Nanobody edits against a LuxR family regulator

The target is a two-component transcriptional regulator of the LuxR family, from Betaproteobacteria.

Target sequence: MEATVLIADDHPLFREAMRLVVSSALGEGSEIVECESLDAALDAVRRNPAIELAMIDINMPGMDGLAGLARLRQQAPTLPVIVVSADERHSTVEAAMSVGASGFIPKSFSRDSMTEAVNAVLGGDIYLPPSLADRDTGVPGSSPEQLQDLASRLALLTKQERCVLDYIVGGKSNKVVAIELNIAESTVKAHVSAILRKLKVSSRTQAVIKVGALLRM

Starting nanobody, numbered sequentially along the chain: QVQLQESGGGLVQAGGSLRLTCALSERSLIIITVGWFRQPPGKEREFVASLNTRSGRTHYTDSVKGRFTISRDNAENTLYLQMNSLKTEDTAVYYCAAGPVPYSTRPEYYWYWGQGTQVTVSS

Co-folded model of the target and the binder:
């Protein structure tokens, strides 16, 4: 798969490590845009609408912690963002996700784990560290109370999110959904991420399973 | 994406019958509830009947129980509302609706809606 990825970190050796992760996930032909500050990252996203993923260090110049992430999300709301951080505290992870990050990668992760995260997010899933992912995944067999909560969350979906979820349950790829709805594939990915957040799941597979439990009532 | 189209409305005398039809453009794994709502003149849209397409369970608002029957033809992907013993108060625009929640009388739980078909019951 050929894609354009933004890597924003002010540490050259870590950017090189991330370049290897991107190459492993997407192949040697992938285009990589590197930045060392928030202002450079914002400029790159503005100049290059082909960027399909941003991997952002929250500790680089101009980020001001999560305030910089919020600025990037406002400027490019359809661009999936993976936060990369040495700060692995659950509160930091939760805060990043609440700002709208599509994933969180501790800098301590192996290359294989980071590659998995990149592939998941590019597919429209949300990636969480395993410790937080366990807390966010529900038990597959659901109580009546959990199913009522899911039904209420389904009512929160926008019209476009409802259409996208219907296609996802039908097994359609993001590309097919984009064609069927006559919208950009990046917009489909943004809808998928929003659906997963609203349903409190981290993957489209989990969404299909949880919705399937509701359908069996 | 699922599209709904109603037909079968019209003018009928009180005591008469009509059968409404709703064609669904494609099948959906997530849409398990289909139903009918109506909007009487000058009033809010109100629930009439629903059918759970997996369990076969039906629900009716009290004012239509015994007179209206909701049914589905799985082969044709078509929903019906048989309306018998019609009263002038049944006059409304009737809407077909479909959604993922097993049972609800609340319009916000239905995702897809038809354009509506007018039913007018004269005395």
């Amino acid at each position: 798969m050929e894609a354009t990825v933004l890597i924003a970190d002010d540490h050259p050796l870590f950017r090189e490590a991330m370049r290897l992760v991107v190459s492993s996930a997407l192949g040697e032909g992938s285009e990589i845009v590197e930045c060392e500050s928030l202002d450079a990252a914002l400029d790159a996203v503005r100049r290059n609408p082909a960027i399909e993923l941003a991997m952002i260090d929250i500790n680089m110049p101009g980020m001001d912690g999560l305030a910089g992430l919020a600025r990037l999300r406002q400027q490019a709301p359809t661009l999936p963002v993976i936060v990369v951080s040495a700060d692995e505290r659950h509160s930091t992870v939760e805060a990043a996700m609440s700002v709208g990050a599509s994933g969180f990668i501790p800098k301590s992760f192996s290359r294989d784990s980071m590659t998995e995260a990149v592939n998941a997010v590019l597919g429209g899933d949300i990636y969480l560290p395993p410790s937080l992912a366990d807390r966010d995944t529900g038990v597959p067999g659901s109580s009546p109370e959990q199913l009522q909560d899911l039904a209420s969350r389904l009512a929160l979906l926008t019209k476009q999110e409802r259409c996208v979820l219907d296609y996802i349950v039908g097994g359609k790829s993001n590309k097919v959904v984009a064609i069927e709805l006559n919208i950009a594939e990046s917009t489909v990915k943004a809808h998928v991420s929003a659906i997963l957040r609203k349903l409190k799941v981290s993957s489209r597979t989990q969404a299909v399973i949880k919705v399937g439990a509701l359908l069996r009532m | 994406q699922v599209q709904l189209q109603e037909s079968g409305g019209g003018l009928v005398q009180a005591g008469g019958s009509l059968r409404l039809t709703c064609a669904l453009s494609e099948r959906s794994l997530i849409i398990i509830t289909v139903g009918w709502f109506r909007q009487p003149p000058g009033k809010e849209r109100e629930f009439v009947a629903s059918l759970n397409t997996r369990s076969g369970r039906t629900h009716y608002t009290d004012s239509v129980k015994g007179r209206f029957t909701i049914s589905r033809d799985n082969a044709e992907n078509t929903l019906y509302l048989q309306m018998n013993s019609l009263k002038t108060e049944d006059t409304a625009v009737y809407y077909c609706a479909a959604g993922p929640v097993p049972y609800s009388t609340r319009p916000e739980y239905y995702w897809y809606w038809g354009q509506g078909t007018q039913v007018t019951v004269s005395s």

All structures and binding effects here are model predictions, so experiments might show something different.

1. Does Leu29Asn, in the binder's CDR1, damage binding to the target? It doesn't; predicted binding improves greatly. Leu29 only rests against target Val169. Asn29 keeps that contact, adds target Gly170, and hydrogen-bonds with target Asp166 through the backbones and side chains of both residues. Binder Trp111 also gains hydrogen bonds to target Leu154 and Arg162. A small amide seems to suit this spot because it offers polar partners that leucine cannot. This variant becomes the reference, the best design so far, on which further edits are made.

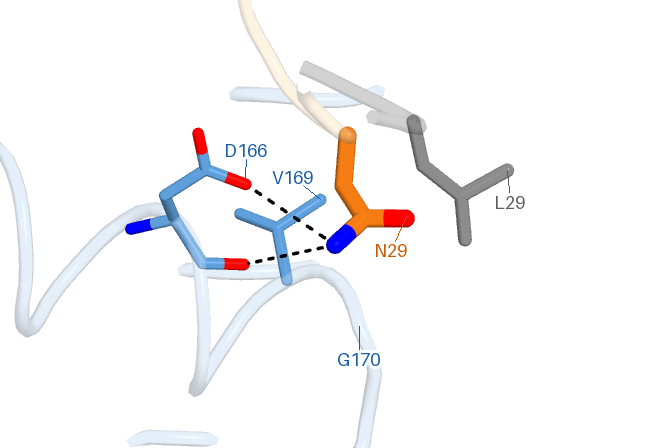
Leu29Asn is shown with the old side chain gray, the new one orange, and target Asp166, Val169 and Gly170 blue. These views use one predicted model apiece and draw its polar contacts as dashes; the description keeps to bonds found in a majority of the models.

2. Should Ser28Tyr, in CDR1, be avoided? Yes, predicted binding drops. Binder Ser28 hydrogen-bonds to target Asp166, whereas tyrosine only lies against it. Binder Asn29 also loses a hydrogen bond to that aspartate, although binder Ile30 gains one through its backbone. The ring probably cannot place its hydroxyl where serine does. The reference stands.

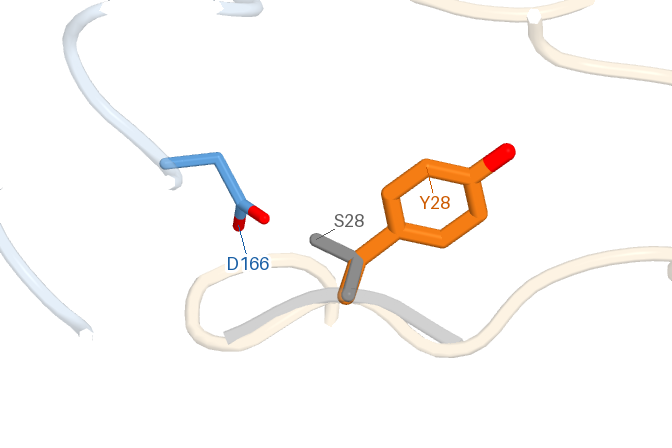
Ser28Tyr is shown with target Asp166.

3. What is Ser28Arg likely to do to binding? Likely diminish it greatly. Arginine trades the serine's hydrogen bond for a salt bridge with target Asp166, but binder Asn29 loses its side-chain hydrogen bonds to that residue and its contact with target Val169. As with tyrosine, a larger side chain appears to disturb its neighbour, and pairing opposite charges does not repay the cost. Ser28 stays.

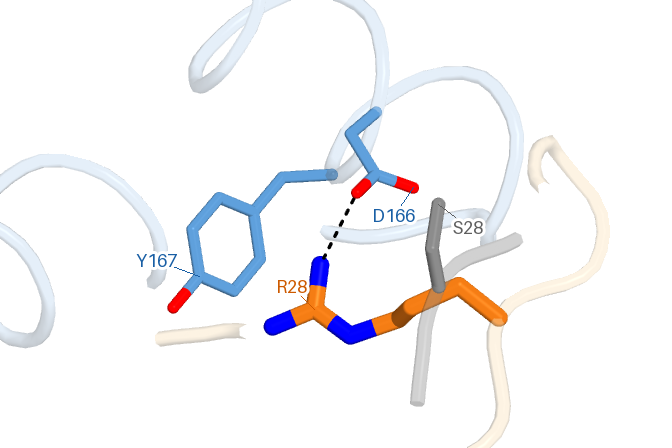
Ser28Arg is shown with target Asp166 and Tyr167.

4. Does Glu108Arg, in CDR3, harm binding? It doesn't; computed binding is about the same. The glutamate only grazes target Ala155, and the arginine only grazes target Ser152 and Ala155. This side chain probably lies too near the edge of the interface for a charge reversal to matter much. The reference keeps Glu108.

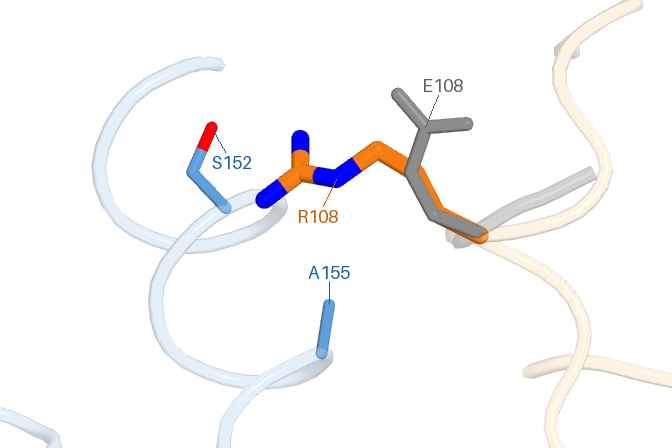
Glu108Arg is shown with target Ser152 and Ala155.

5. Should the CDR3 pair Pro100Leu and Tyr109Leu be avoided? Yes, predicted binding drops sharply. In the reference, binder Pro100 sits against target Leu154, while binder Tyr109 hydrogen-bonds to target Gln148 and covers Ser152 and Ala155. The variant cannot be placed reliably on the target. Losing proline's rigidity or tyrosine's ring and hydroxyl could be responsible, but the effects cannot be separated. Neither edit is kept.

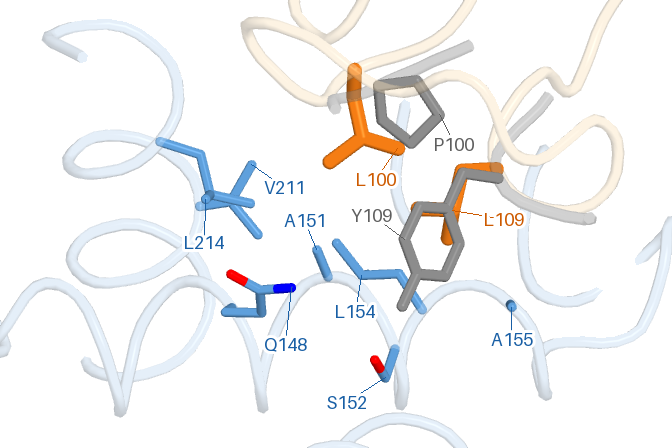
Pro100Leu and Tyr109Leu are shown with target residues including Gln148, Ser152, Leu154 and Ala155.

6. What are Ile30Leu in CDR1 and Arg54Lys in CDR2 likely to do to binding? Likely diminish it. Leu30 keeps the isoleucine's contacts with target Leu165 and Asp166 but misses Val211 and Leu215. Binder Arg54 lies against target Leu215 and Arg216 and hydrogen-bonds to the Leu215 backbone, whereas lysine finds no lasting contact. Both edits preserve chemical class, so shape and reach may be what matters. The reference is unchanged.

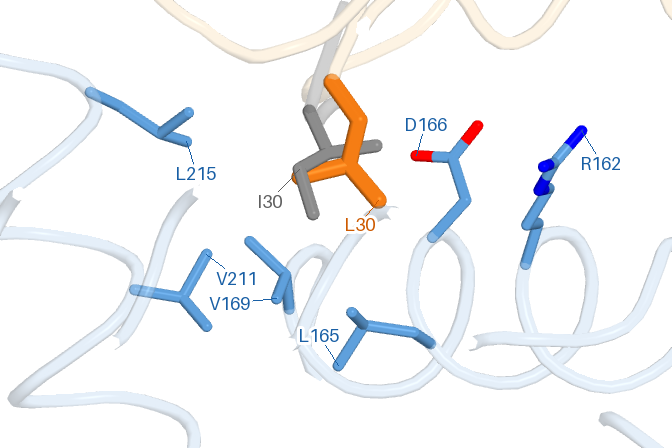
Ile30Leu is shown with target residues including Leu165, Asp166, Val211 and Leu215.

7. Do Asn29Leu in CDR1 and Tyr109Arg in CDR3 damage binding? They do; modelled binding suffers. Leucine gives up the hydrogen bonds to target Asp166 and merely brushes the surrounding surface. Binder Arg109 touches target Ala151 and hydrogen-bonds to Ser152, but lacks the tyrosine's bond to target Gln148. Undoing the first edit could account for the loss, leaving the arginine's own effect uncertain. Neither edit is carried forward.

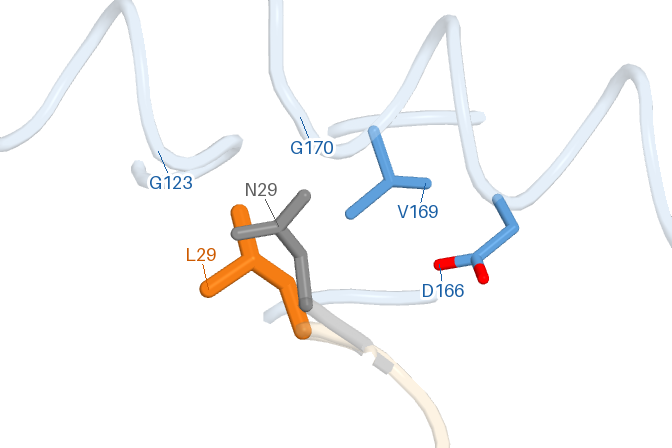
Asn29Leu is shown with target Gly123, Asp166, Val169 and Gly170, with the old binder laid onto the new pose.

8. Should the CDR1 pair Asn29Arg and Ile32Met be avoided? Yes, expected binding falls steeply. In the reference, binder Asn29 bonds with target Asp166, and binder Ile32 leans on target Leu215. No dependable arrangement emerges for the variant. Arginine may be too long to reproduce the asparagine's bonds, though the flexible methionine may also contribute. The reference stands.

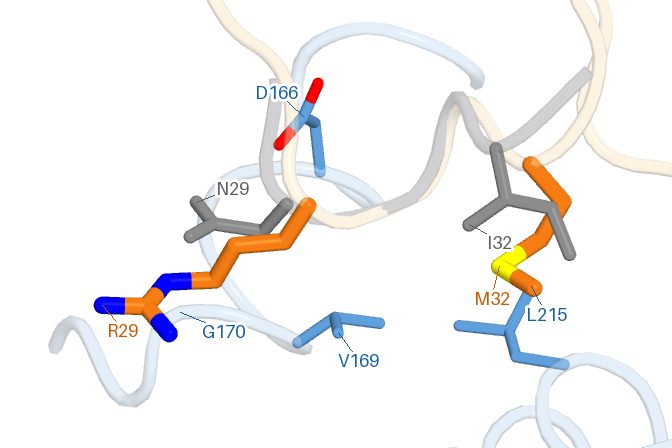
Asn29Arg and Ile32Met are laid onto the earlier design's pose, with target Asp166, Val169, Gly170 and Leu215.

9. What are Ile30Val and Ile32Val, both in CDR1, likely to do to binding? Likely enhance it. Binder residue 30 shifts from target Leu165 and Val211 to Val169 while still touching Asp166 and Leu215. Binder residue 32 stays on target Leu215. Elsewhere, binder Tyr109 gains a hydrogen bond to target Ser152, and binder Arg54 loses its bond to the target's Leu215 backbone. Valine keeps isoleucine's branched, nonpolar character with less bulk, which may fit this patch better, though neither edit can be credited alone. This variant becomes the reference.

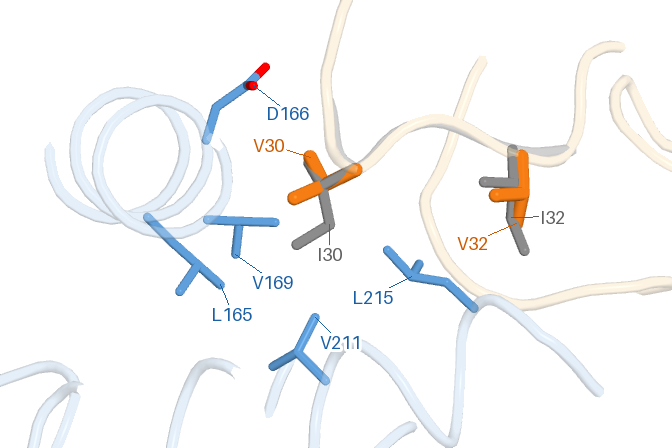
Ile30Val and Ile32Val are shown with target Leu165, Asp166, Val169, Val211 and Leu215.

10. Do Asn29Lys and Val30Thr, in CDR1, hurt binding? They do; predicted binding suffers badly, and the variant's position on the target is uncertain. Lysine cannot both donate and accept side-chain hydrogen bonds as asparagine can beside target Asp166. Threonine puts a hydroxyl where valine meets the nonpolar target residues Val169 and Leu215. Either change could explain the loss, and neither is kept.

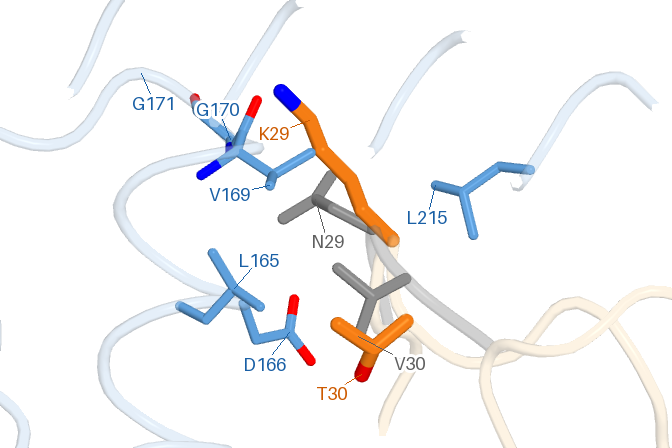
Asn29Lys and Val30Thr are laid onto the earlier design's pose, with target residues including Asp166, Val169 and Leu215.

11. Should Val30Gly with Val32Tyr be avoided? Yes, computed binding drops greatly, with no trustworthy complex to inspect. Both CDR1 valines touch target Leu215 in the reference. Glycine removes a side chain and loosens the backbone, while tyrosine adds a large ring, so a gap, crowding or both are plausible. The valines stay.

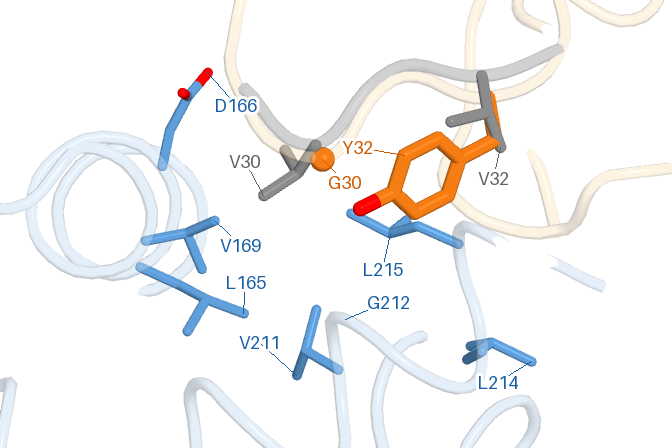
Val30Gly and Val32Tyr are laid onto the earlier design's pose, with target residues including Asp166, Val169 and Leu215.

12. What are Asn29Tyr in CDR1 and Val101Phe in CDR3 likely to do to binding? Likely weaken it severely. Aromatic rings replace the amide bonded to target Asp166 and the small side chain resting on target Ala151. Either site may lack room, but the variant's placement is too uncertain to tell. The reference is unchanged.

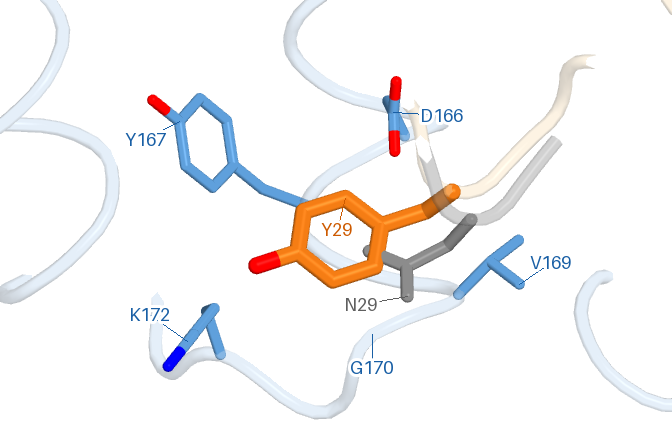
Asn29Tyr is laid onto the earlier design's pose, with target Asp166, Tyr167, Val169, Gly170 and Lys172.

13. Do Arg54Lys in CDR2 and Tyr109Asn in CDR3 damage binding? They do; modelled binding declines. In this reference, binder Arg54 only skims target Leu215 and Arg216, and lysine likewise skims Leu215. Binder Asn109 loses the tyrosine's hydrogen bonds to target Gln148 and Ser152 and scarcely reaches Ala151 and Ala155. The contacts suggest that asparagine is too short, but a cost from lysine cannot be excluded. Both edits are dropped.

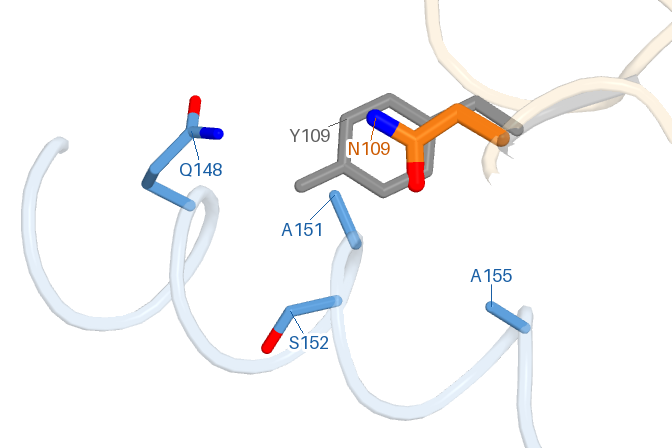
Tyr109Asn is shown with target Gln148, Ala151, Ser152 and Ala155.

14. Should Arg54Met in CDR2 with Trp111Tyr in CDR3 be avoided? Yes, predicted binding falls sharply, and no reliable bound structure results. Binder Arg54 has only glancing contacts, whereas binder Trp111 nestles against target Leu154, Leu157 and Arg162 and hydrogen-bonds to the Leu154 backbone. Tyrosine probably cannot match the indole's breadth or the position of its NH, although this variant does not isolate that edit. The reference stands.

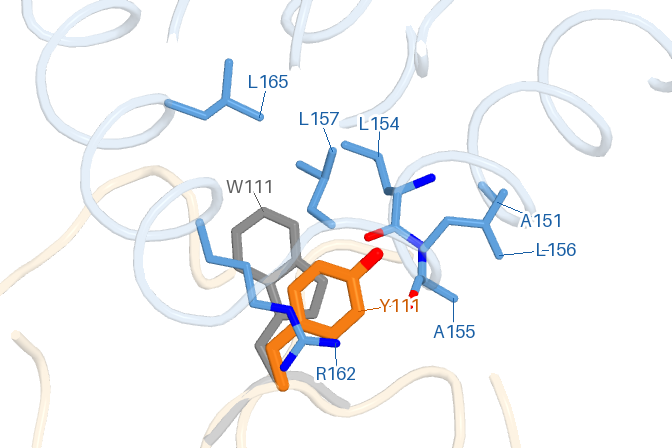
Trp111Tyr is laid onto the earlier design's pose, with target residues including Leu154, Leu157 and Arg162.

15. What is Tyr112Phe, in CDR3, likely to do to binding? Likely diminish it greatly, leaving the binder without a well-defined placement. Only a hydroxyl is removed, and the tyrosine's faint contacts with target Arg162 and Cys163 do not explain the result. In the starting design it hydrogen-bonds to target Asp166, which hints at a polar role. Tyr112 stays.

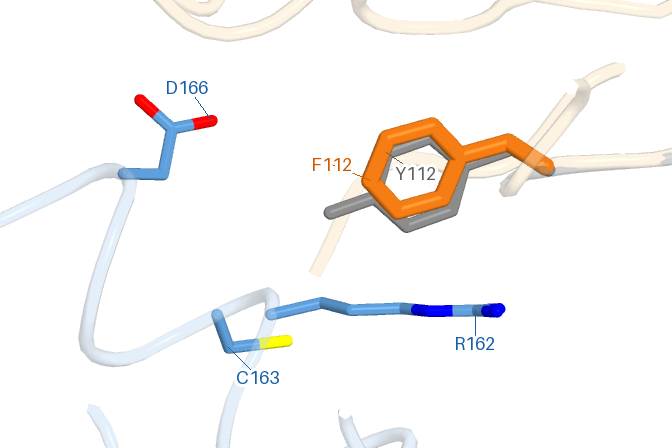
Tyr112Phe is laid onto the earlier design's pose, with target Arg162, Cys163 and Asp166.

16. Does Tyr112Arg harm binding? It does; expected binding suffers heavily, and again the complex cannot be modelled reliably. A positive charge near target Arg162 might be repelled, but that would not explain the loss with neutral phenylalanine. Together, these variants suggest that the position needs tyrosine's hydroxyl held on its ring. The reference is unchanged.

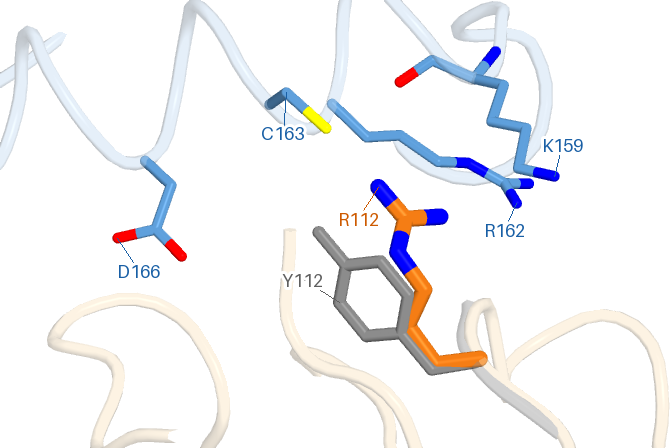
Tyr112Arg is laid onto the earlier design's pose, with target Lys159, Arg162, Cys163 and Asp166.

17. Should the CDR3 pair Tyr103Gly and Ser104Ala be avoided? No, it boosts predicted binding. Binder Tyr103 only brushes target Met217, and neither Ser104 nor the new residues hold a lasting contact. Neighbouring binder Pro102 now settles against target Met217, while binder Tyr109 leaves target Ala155. The benefit may be indirect, with smaller residues letting the loop adjust, and each edit's share is unknown. This variant becomes the reference.

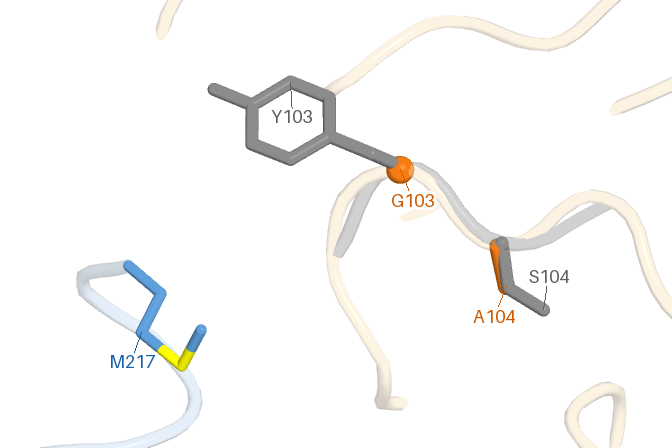
Tyr103Gly and Ser104Ala are shown with target Met217.

The best design overall carries Leu29Asn, Ile30Val, Ile32Val, Tyr103Gly and Ser104Ala. Its interface is modelled with confidence, and it is predicted to bind far better than the starting nanobody.

Final sequence: QVQLQESGGGLVQAGGSLRLTCALSERSNVIVTVGWFRQPPGKEREFVASLNTRSGRTHYTDSVKGRFTISRDNAENTLYLQMNSLKTEDTAVYYCAAGPVPGATRPEYYWYWGQGTQVTVSS

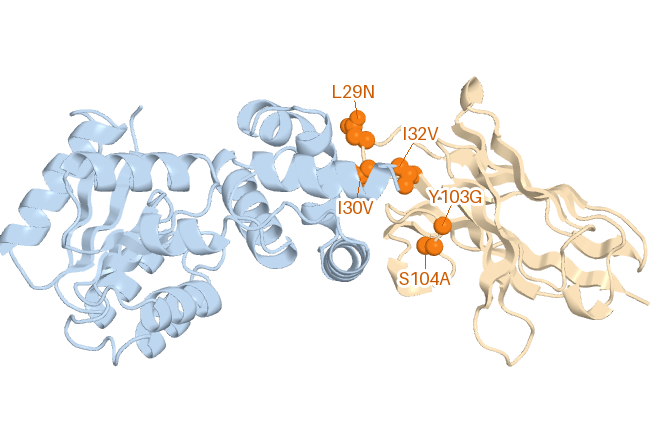
The whole final complex is shown with the target pale blue, the binder pale orange, and side chains that differ from the start as orange spheres.

Against this target, the predictions favor compact polar residues around target Asp166, namely binder Ser28 and especially Asn29. Beside them, they favor small branched hydrophobic residues, with binder Val30 on target Val169 and binder Val32 on target Leu215, which binder Arg54 also touches.

In CDR3, they favor keeping the nonpolar Pro100, Val101 and Pro102 against target Leu154, Ala151 and the patch of Leu214, Leu215 and Met217, respectively, followed by small residues at binder positions 103 and 104. They also favor aromatic residues able to form hydrogen bonds: binder Tyr109 reaching target Gln148, binder Trp111 among target Leu154, Leu157 and Arg162, and binder Tyr112 despite its sparse contacts. Binder position 108 tolerates either glutamate or arginine.

The predictions argue against bulky residues at binder position 28 and against phenylalanine or arginine at 112. Less certainly, because the evidence comes from paired edits, they also disfavor long or aromatic side chains at 29 and 32, glycine, threonine or leucine at 30, and replacing Tyr109 or Trp111.